A leucine on one of the target's helices lay where the nanobody's CDR2 and CDR3 loops met, touched by both. The target was an SCP2 sterol-binding domain-containing protein from Glycomycetaceae.

Target sequence: MATVAECRQILEKMVGSADSKVEKYEGLKDFKRSLVCDITDLGVSFRGVIDDGRFSNLDEGDDPDAEVRMSIASDDLVKVKKKELSPAKALLTGKVKIKASVKDLNRLRKALKVD

Starting nanobody (VHH): QVQLVESGGGLVQAGGSLRLSCAASGRTFIRYPNGWFRQAPGKEREIVGAIYWKSGSTYYADSVRGRVTISRDYAQNTVYLQMNSLKPEDTAVYYCAALVMDYDPESDLAIIELYWGQGTQVTVSS

Modelled complex:
């Protein structure tokens, strides 16, 4: 549905506007992790670092040692960008899967208020 | 592993009501059901609604808004779907769903994703 180029642009823009995310997600302050985002219907991955709500060093490709891995379909990523699908709703409706340590997952659950 | 047990399905006449129940049990960090999905013959599985477990806030699909209510019994680890004013178009297999944290102690990693049960058939006759 959406293209690889569209998905890259969405992820890059989300990284660039992360300052407001720190206020919304206080449980993620000082949260620095390597991250991979798998775009499931396109079969591509994006890798980088999330630090204090900002995703930097975005590059296409896998990172097998990523501390956080999440997956989403290209169309659902577009909906998140358009604010038609919140991150919490994406988890509750099965649009996003997240792999991380138990400690990190508990922080993410609390920050998104899905527990 | 989470075990989701659905009940309450069956045959009902149009205009009638049904209450579906889903009880969760098992060895997982996330054991409570979070919502309901359905799959009608020849169609893709679709969301009916979801509940944010701690806050109790709910979301409903437009196709059922005003006719269904999702509620929870925190003490019994159970989520309910009350369906009223049923229509033949509501005929489907109904699935409850829960967020599951599948933990691997050797890697200290887990996956959080939505898991659903086996489903219960609801048939609405005209």
């Amino acid at each position: 549905m959406a293209t690889v180029a569209e998905c890259r642009q969405i992820l890059e823009k989300m990284v660039g506007s992360a300052d407001s995310k720190v206020e919304k997600y206080e449980g993620l302050k000082d949260f620095k992790r390597s991250l991979v985002c798998d775009i499931t219907d396109l079969g591509v991955s994006f890798r980088g670092v999330i630090d204090d709500g900002r995703f930097s060093n975005l590059d296409e490709g896998d990172d097998p040692d990523a501390e956080v891995r999440m997956s989403i379909a290209s169309d659902d990523l577009v909906k998140v960008k358009k604010k038609e699908l919140s991150p919490a709703k994406a988890l509750l409706t099965g649009k996003v899967k997240i792999k991380a340590s138990v400690k990190d997952l508990n922080r993410l659950r609390k920050a998104l208020k899905v527990d | 592993q989470v075990q989701l047990v659905e009940s309450g399905g069956g045959l009902v006449q149009a205009g009638g009501s049904l209450r579906l129940s889903c009880a969760a049990s098992g060895r997982t960090f996330i054991r409570y059901p979070n919502g309901w999905f359905r799959q009608a013959p020849g169609k893709e599985r679709e969301i009916v609604g979801a509940i944010y477990w701690k806050s109790g806030s709910t979301y409903y699909a437009d196709s059922v808004r005003g006719r269904v209510t999702i509620s929870r019994d925190y003490a019994q680890n159970t989520v309910y779907l009350q369906m009223n004013s049923l229509k033949p178009e509501d005929t489907a297999v109904y699935y409850c769903a829960a967020l599951v944290m599948d933990y691997d102690p050797e890697s200290d990693l887990a996956i959080i994703e939505l898991y659903w049960g086996q489903g219960t058939q609801v048939t609405v006759s005209s």

That leucine was L92, numbering each chain sequentially rather than by an antibody scheme. Nearby, the binder's CDR3 ran along the target's K97–S101 strand, hydrogen-bonding backbone to backbone. All structures here were modeled, and every verdict on binding was predicted from them, not measured. Each design carried substitutions in the parent, meaning the best binder up to that point.

## Design 1: L109I

L109I left predicted binding about unchanged. In this CDR3 position, isoleucine lay against the target's K99, A100 and S101 just as leucine had, suggesting that the strand accepted either branching pattern. The starting nanobody remained the parent.

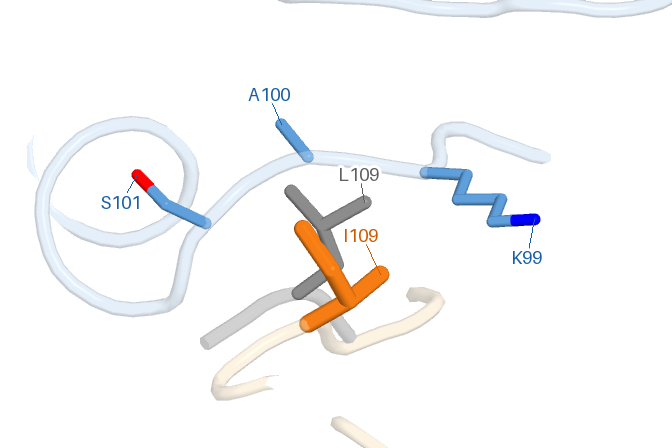
L109I beside target K99, A100 and S101, with the old side chain in gray, the new one in orange and target residues in blue. These views use one predicted model apiece and draw its polar contacts as dashes; only those that persist from model to model count as bonds in the text.

## Design 2: P33A

P33A brought a predicted gain and was carried forward. The CDR1 proline had made no steady contact, whereas alanine just grazed target L92. The binder's Y32 also took over from its I30 against target R109, among other shifts. Because proline restricts the backbone, the benefit may have come from letting the loop settle differently.

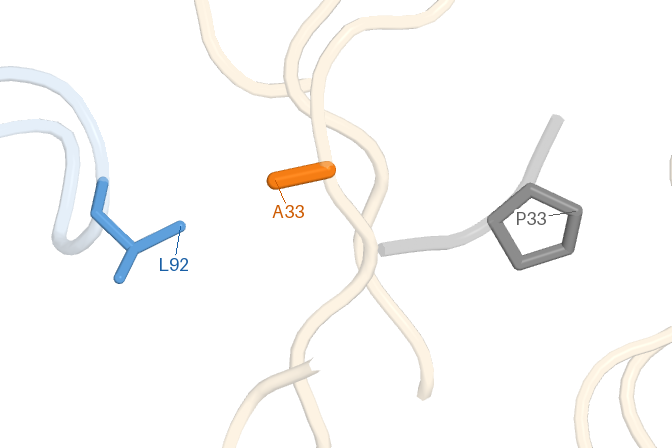
P33A near target L92, with the old binder laid onto the new pose.

## Design 3: Y32D

With Y32D, the nanobody was predicted to bind worse, so tyrosine stayed. Its ring had rested against target R109; aspartate kept that contact and added a salt bridge. An exposed ion pair competes with water, and it may have been worth less than a broad aromatic face against the arginine.

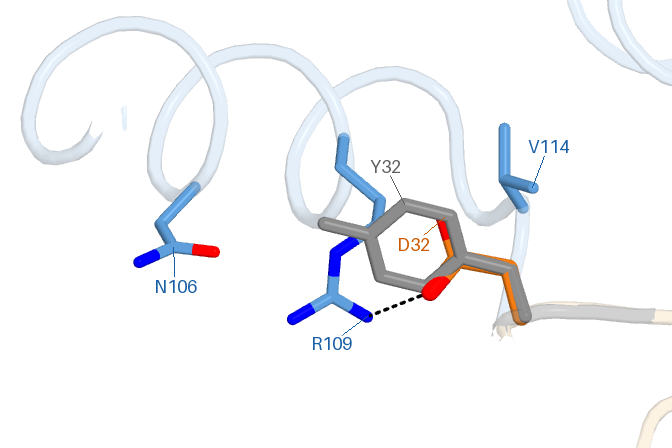
Y32D with target N106, R109 and V114.

## Design 4: A110G

A110G improved predicted binding and joined the parent. Both residues formed a backbone hydrogen bond with target A100. With glycine, however, the binder's D108 gained a backbone bond to target V102, while its L109 lost contact with target K99 and A100. Glycine's flexibility plausibly let CDR3 extend its pairing along the target at some cost in side-chain packing.

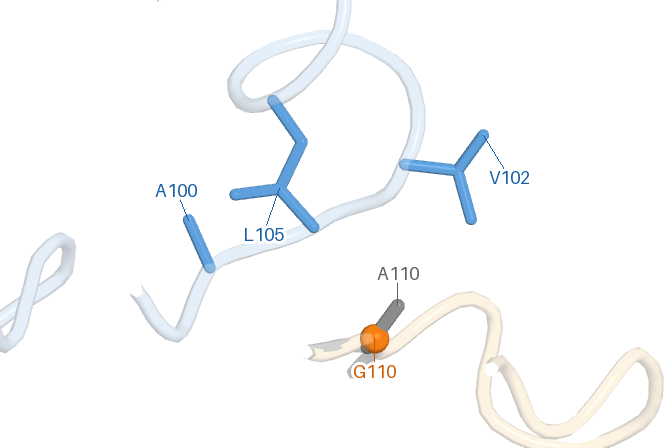
A110G with target A100, V102 and L105.

## Design 5: Y32F+I111D

Y32F+I111D was expected to be a weaker binder and was dropped. In CDR1, phenylalanine preserved tyrosine's contacts with target R109 and V114. In CDR3, aspartate stayed against target K99 and added a salt bridge to it, while the binder's Y52 lost touch with target D115. Isoleucine may have suited the strand and the lysine's hydrocarbon stem better, but neither substitution was tested alone.

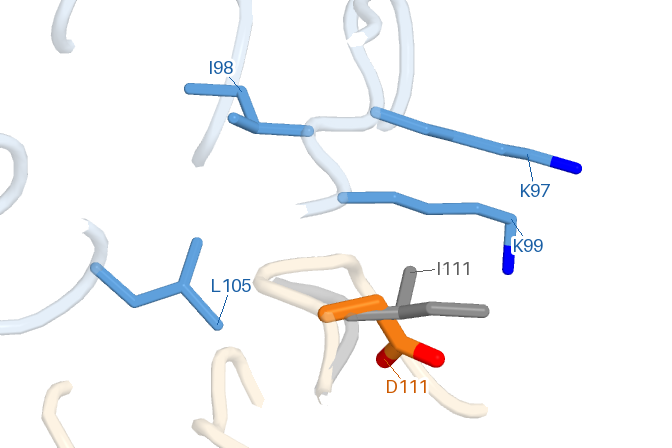
I111D with target K97, I98, K99 and L105.

## Design 6: G110Y+L114Q

Predicted binding was essentially unchanged by G110Y+L114Q, and the parent stood. Tyrosine kept the backbone bond to target A100 and reached target V102. Glutamine exchanged leucine's contacts with target L92, T93 and G94 for a hydrogen bond to the L92 backbone. The binder also shifted its pose, so gains and losses may have offset each other across the interface.

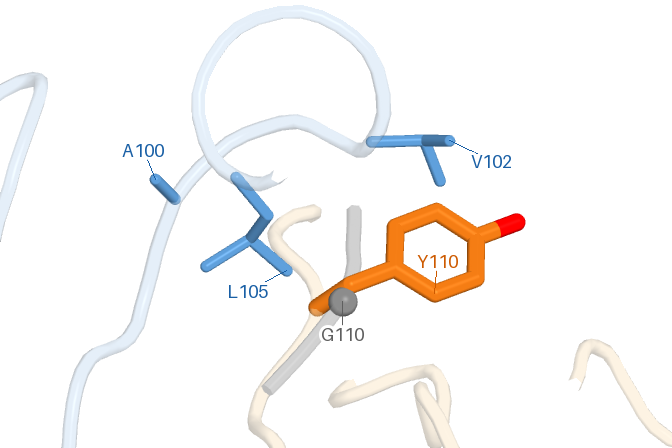
G110Y with target A100, V102 and L105.

## Design 7: Y59K+L109I

Y59K+L109I was predicted to bind better and became the parent. Position 59 in CDR2 had no lasting contact before or after. The binder's L109 had by now touched only target S101, whereas isoleucine spanned K99, A100 and S101; the binder's Y52 also gained contact with target L92.

Restored packing beside the new glycine could explain the result. Yet L109I had been neutral in the starting nanobody, so the gain could be assigned only to the pair.

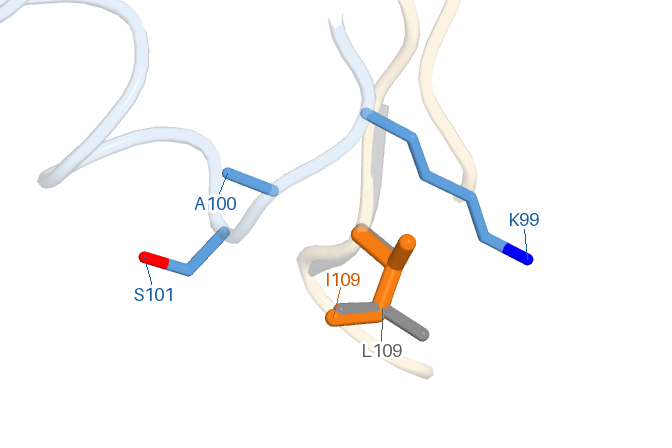
L109I with target K99, A100 and S101.

## Design 8: Y32D

Y32D, tried on this newer parent, again produced a predicted loss and was discarded. Aspartate once more formed a salt bridge with target R109 where tyrosine had leaned on it, and the binder's I112 now reached that arginine too. The repeat supported the inference that a ring served this position better than a complementary charge.

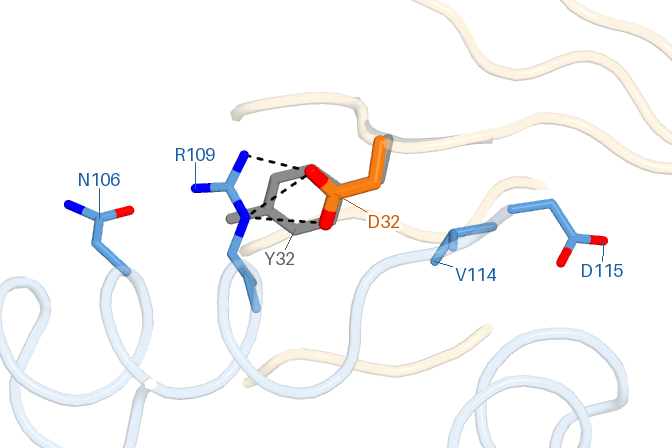
Y32D with target N106, R109, V114 and D115.

## Design 9: T28N

The T28N design was expected to be a stronger binder and replaced the parent. Neither threonine nor asparagine at this CDR1 position held a steady contact with the target, and nothing changed elsewhere in the interface. The contacts did not explain the gain.

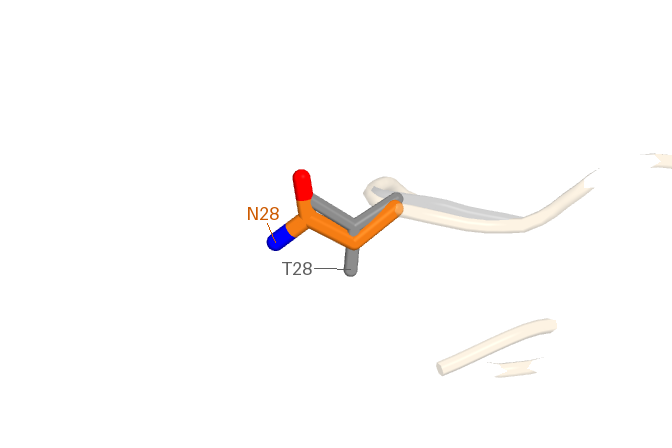
T28N, with no target residue close enough to be drawn.

## Design 10: K59Y

The reversion K59Y made no appreciable difference to predicted binding, and lysine was retained. Tyrosine brushed target K89, where lysine had made no steady contact, and the binder's A50 replaced its Y52 against target L92. Lysine thus seemed dispensable, which pointed indirectly to isoleucine as the useful part of design 7.

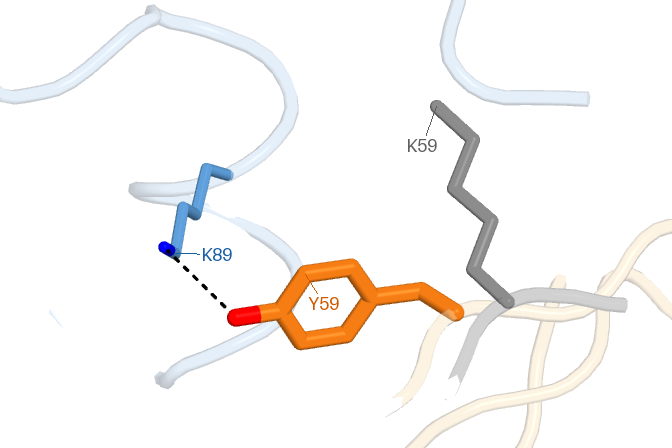
K59Y near target K89.

## Design 11: A50V+I112N

A50V+I112N reduced predicted binding and was not kept. Valine in CDR2 made only a glancing new contact with target L92. In CDR3, asparagine kept the backbone pairing with target I98, bonded to the backbone of V96 and I98, and touched K97, but it gave up isoleucine's contact with target L105. The binder's F37 also parted from target T93. The polar bonds may not have repaid the lost hydrophobic packing, though the two substitutions were never separated.

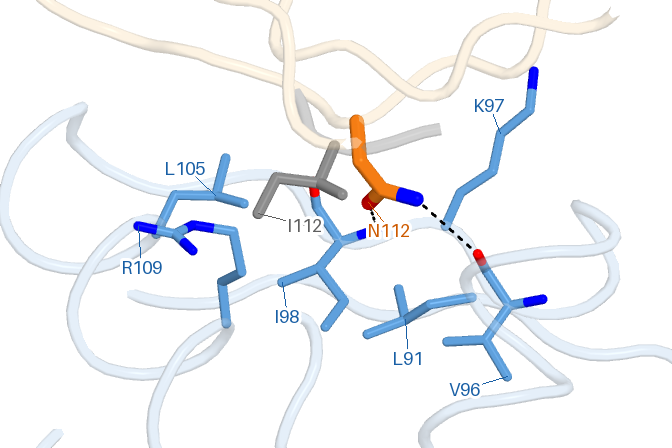
I112N with target L91, V96, K97, I98, L105 and R109.

## Design 12: K59Y+E113Q

K59Y+E113Q was predicted to bind about as well as the parent, which stayed in place. Tyrosine again skimmed target K89, and glutamine in CDR3 lay against target K97 as glutamate had. The parent's E113 had no steady salt bridge to that lysine, which may explain why its charge seemed expendable.

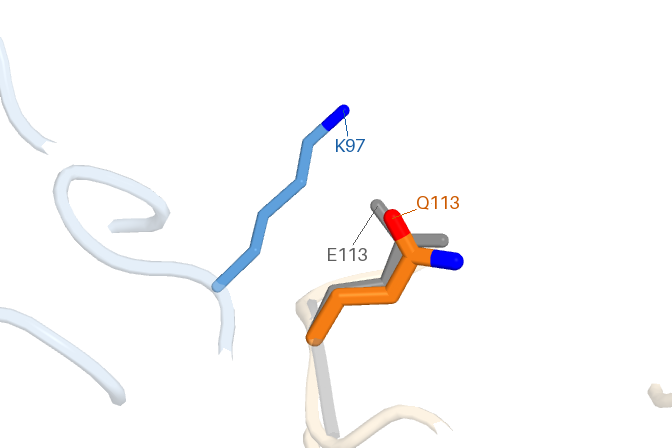
E113Q beside target K97.

## Design 13: Y52R+L99G

Y52R+L99G caused a large predicted loss and was rejected. The binder's Y52 in CDR2 had covered target L92, V114 and D115; arginine kept only D115 of these and added a hydrogen bond to the backbone of target K113. The binder's L99 in CDR3 had nestled against target L91, L92 and V114, none of which glycine held. Together, the substitutions probably uncovered a central hydrophobic patch, although their separate shares were unknown.

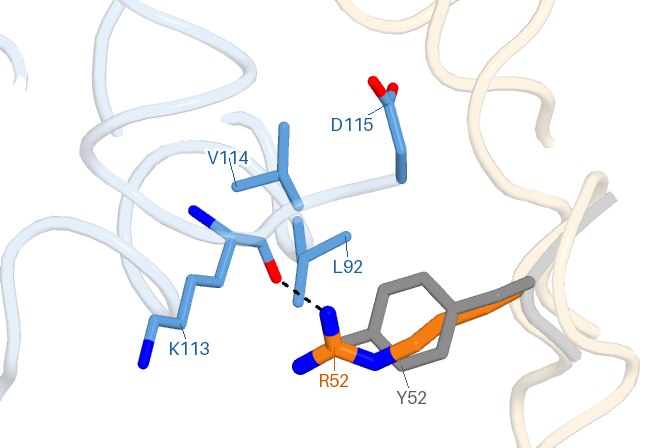
Y52R with target L92, K113, V114 and D115.

## Design 14: G110L

With G110L, the nanobody was predicted to bind far worse, and glycine stayed. Glycine had bonded to the backbone of target A100, but the leucine variant could not be placed reliably on the target, leaving no contacts to compare. Leucine may have disturbed the strand pairing. Bulk alone was an incomplete explanation, since tyrosine had been tolerated here alongside L114Q in a shifted pose.

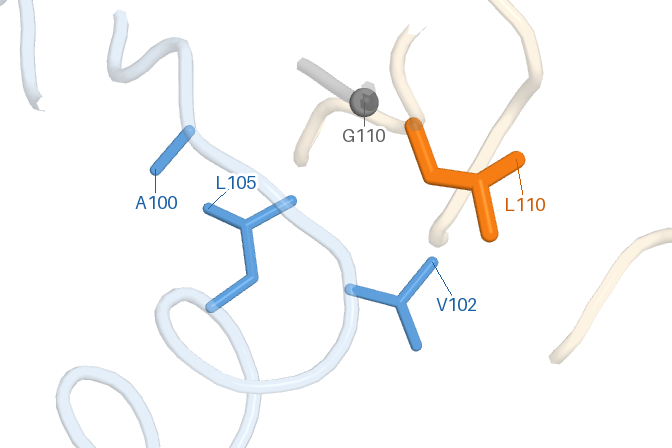
G110L with target A100, V102 and L105.

## Design 15: S55T

S55T gave neither a predicted gain nor a loss, and serine remained. Neither side chain at this CDR2 position engaged the target steadily, so the extra methyl group presumably had little to act on.

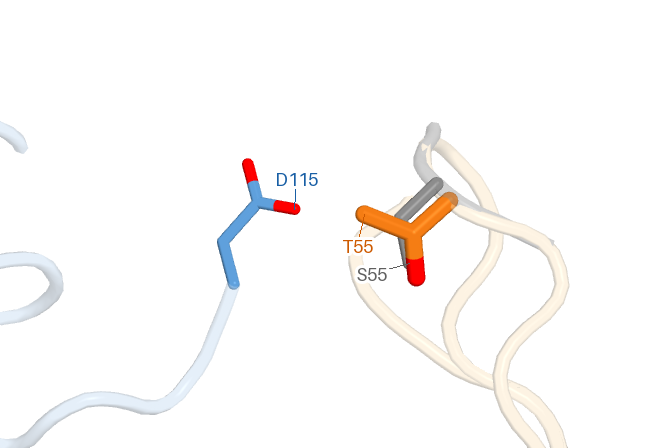
S55T near target D115.

## Design 16: S107T

After S107T, predicted binding was much the same, and the parent was kept. This CDR3 position made no lasting contact with either side chain. The neighboring binder residue D108 lost its packing against target V102, apparently at little cost.

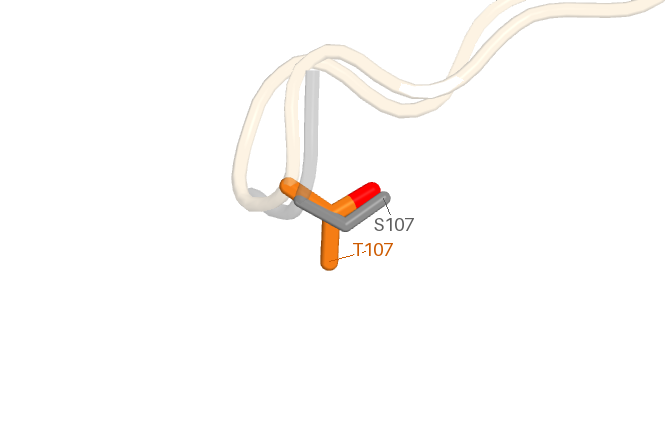
S107T, with no target residue near enough to be drawn.

## The final design

The best design overall was design 9, which carried T28N+P33A+Y59K+L109I+A110G. It was predicted to bind far better than the starting nanobody, and its interface was modeled with confidence.

Final sequence: QVQLVESGGGLVQAGGSLRLSCAASGRNFIRYANGWFRQAPGKEREIVGAIYWKSGSTKYADSVRGRVTISRDYAQNTVYLQMNSLKPEDTAVYYCAALVMDYDPESDIGIIELYWGQGTQVTVSS

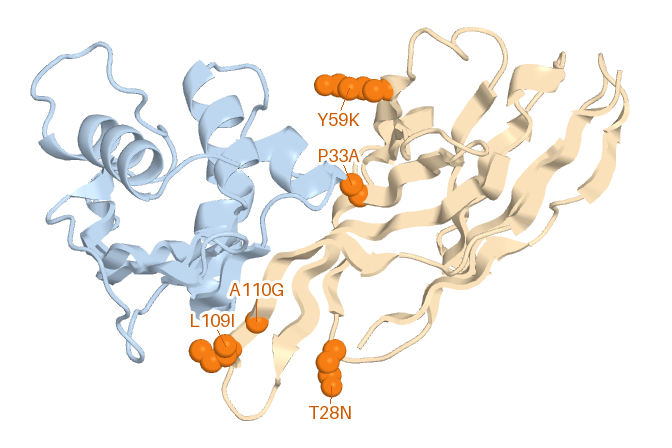
The whole final complex, with the target in pale blue, the binder in pale orange and side chains that differ from the start as orange spheres.

## What the predictions favored

The predictions favored a binder that paired its backbone with the target's strand and covered the neighboring hydrophobic surface. The binder's D108, G110 and I112 supplied the pairing, with target V102, A100 and I98 respectively. Glycine was preferred to alanine or leucine at 110, while isoleucines at 109 and 111 lay along the strand.

The patch around target L92 appeared to need substantial nonpolar or aromatic side chains, supplied by the binder's Y52, L99 and L114, with framework F37 against target T93. The binder's M101, Y103 and I112 similarly covered the helix bearing target V102 and L105. In CDR1, the predictions preferred tyrosine at 32, facing target R109, along with alanine at 33 and, for no evident reason, asparagine at 28. Binder positions 55, 59, 107 and 113 tolerated the alternatives tried.

The main thing to avoid, besides leucine at 110, was trading packing for polar contacts. Designs that put charged or polar residues at binder positions 32, 52, 111 or 112 gained salt bridges or hydrogen bonds, yet all were predicted to bind worse, although only Y32D showed this without a second substitution.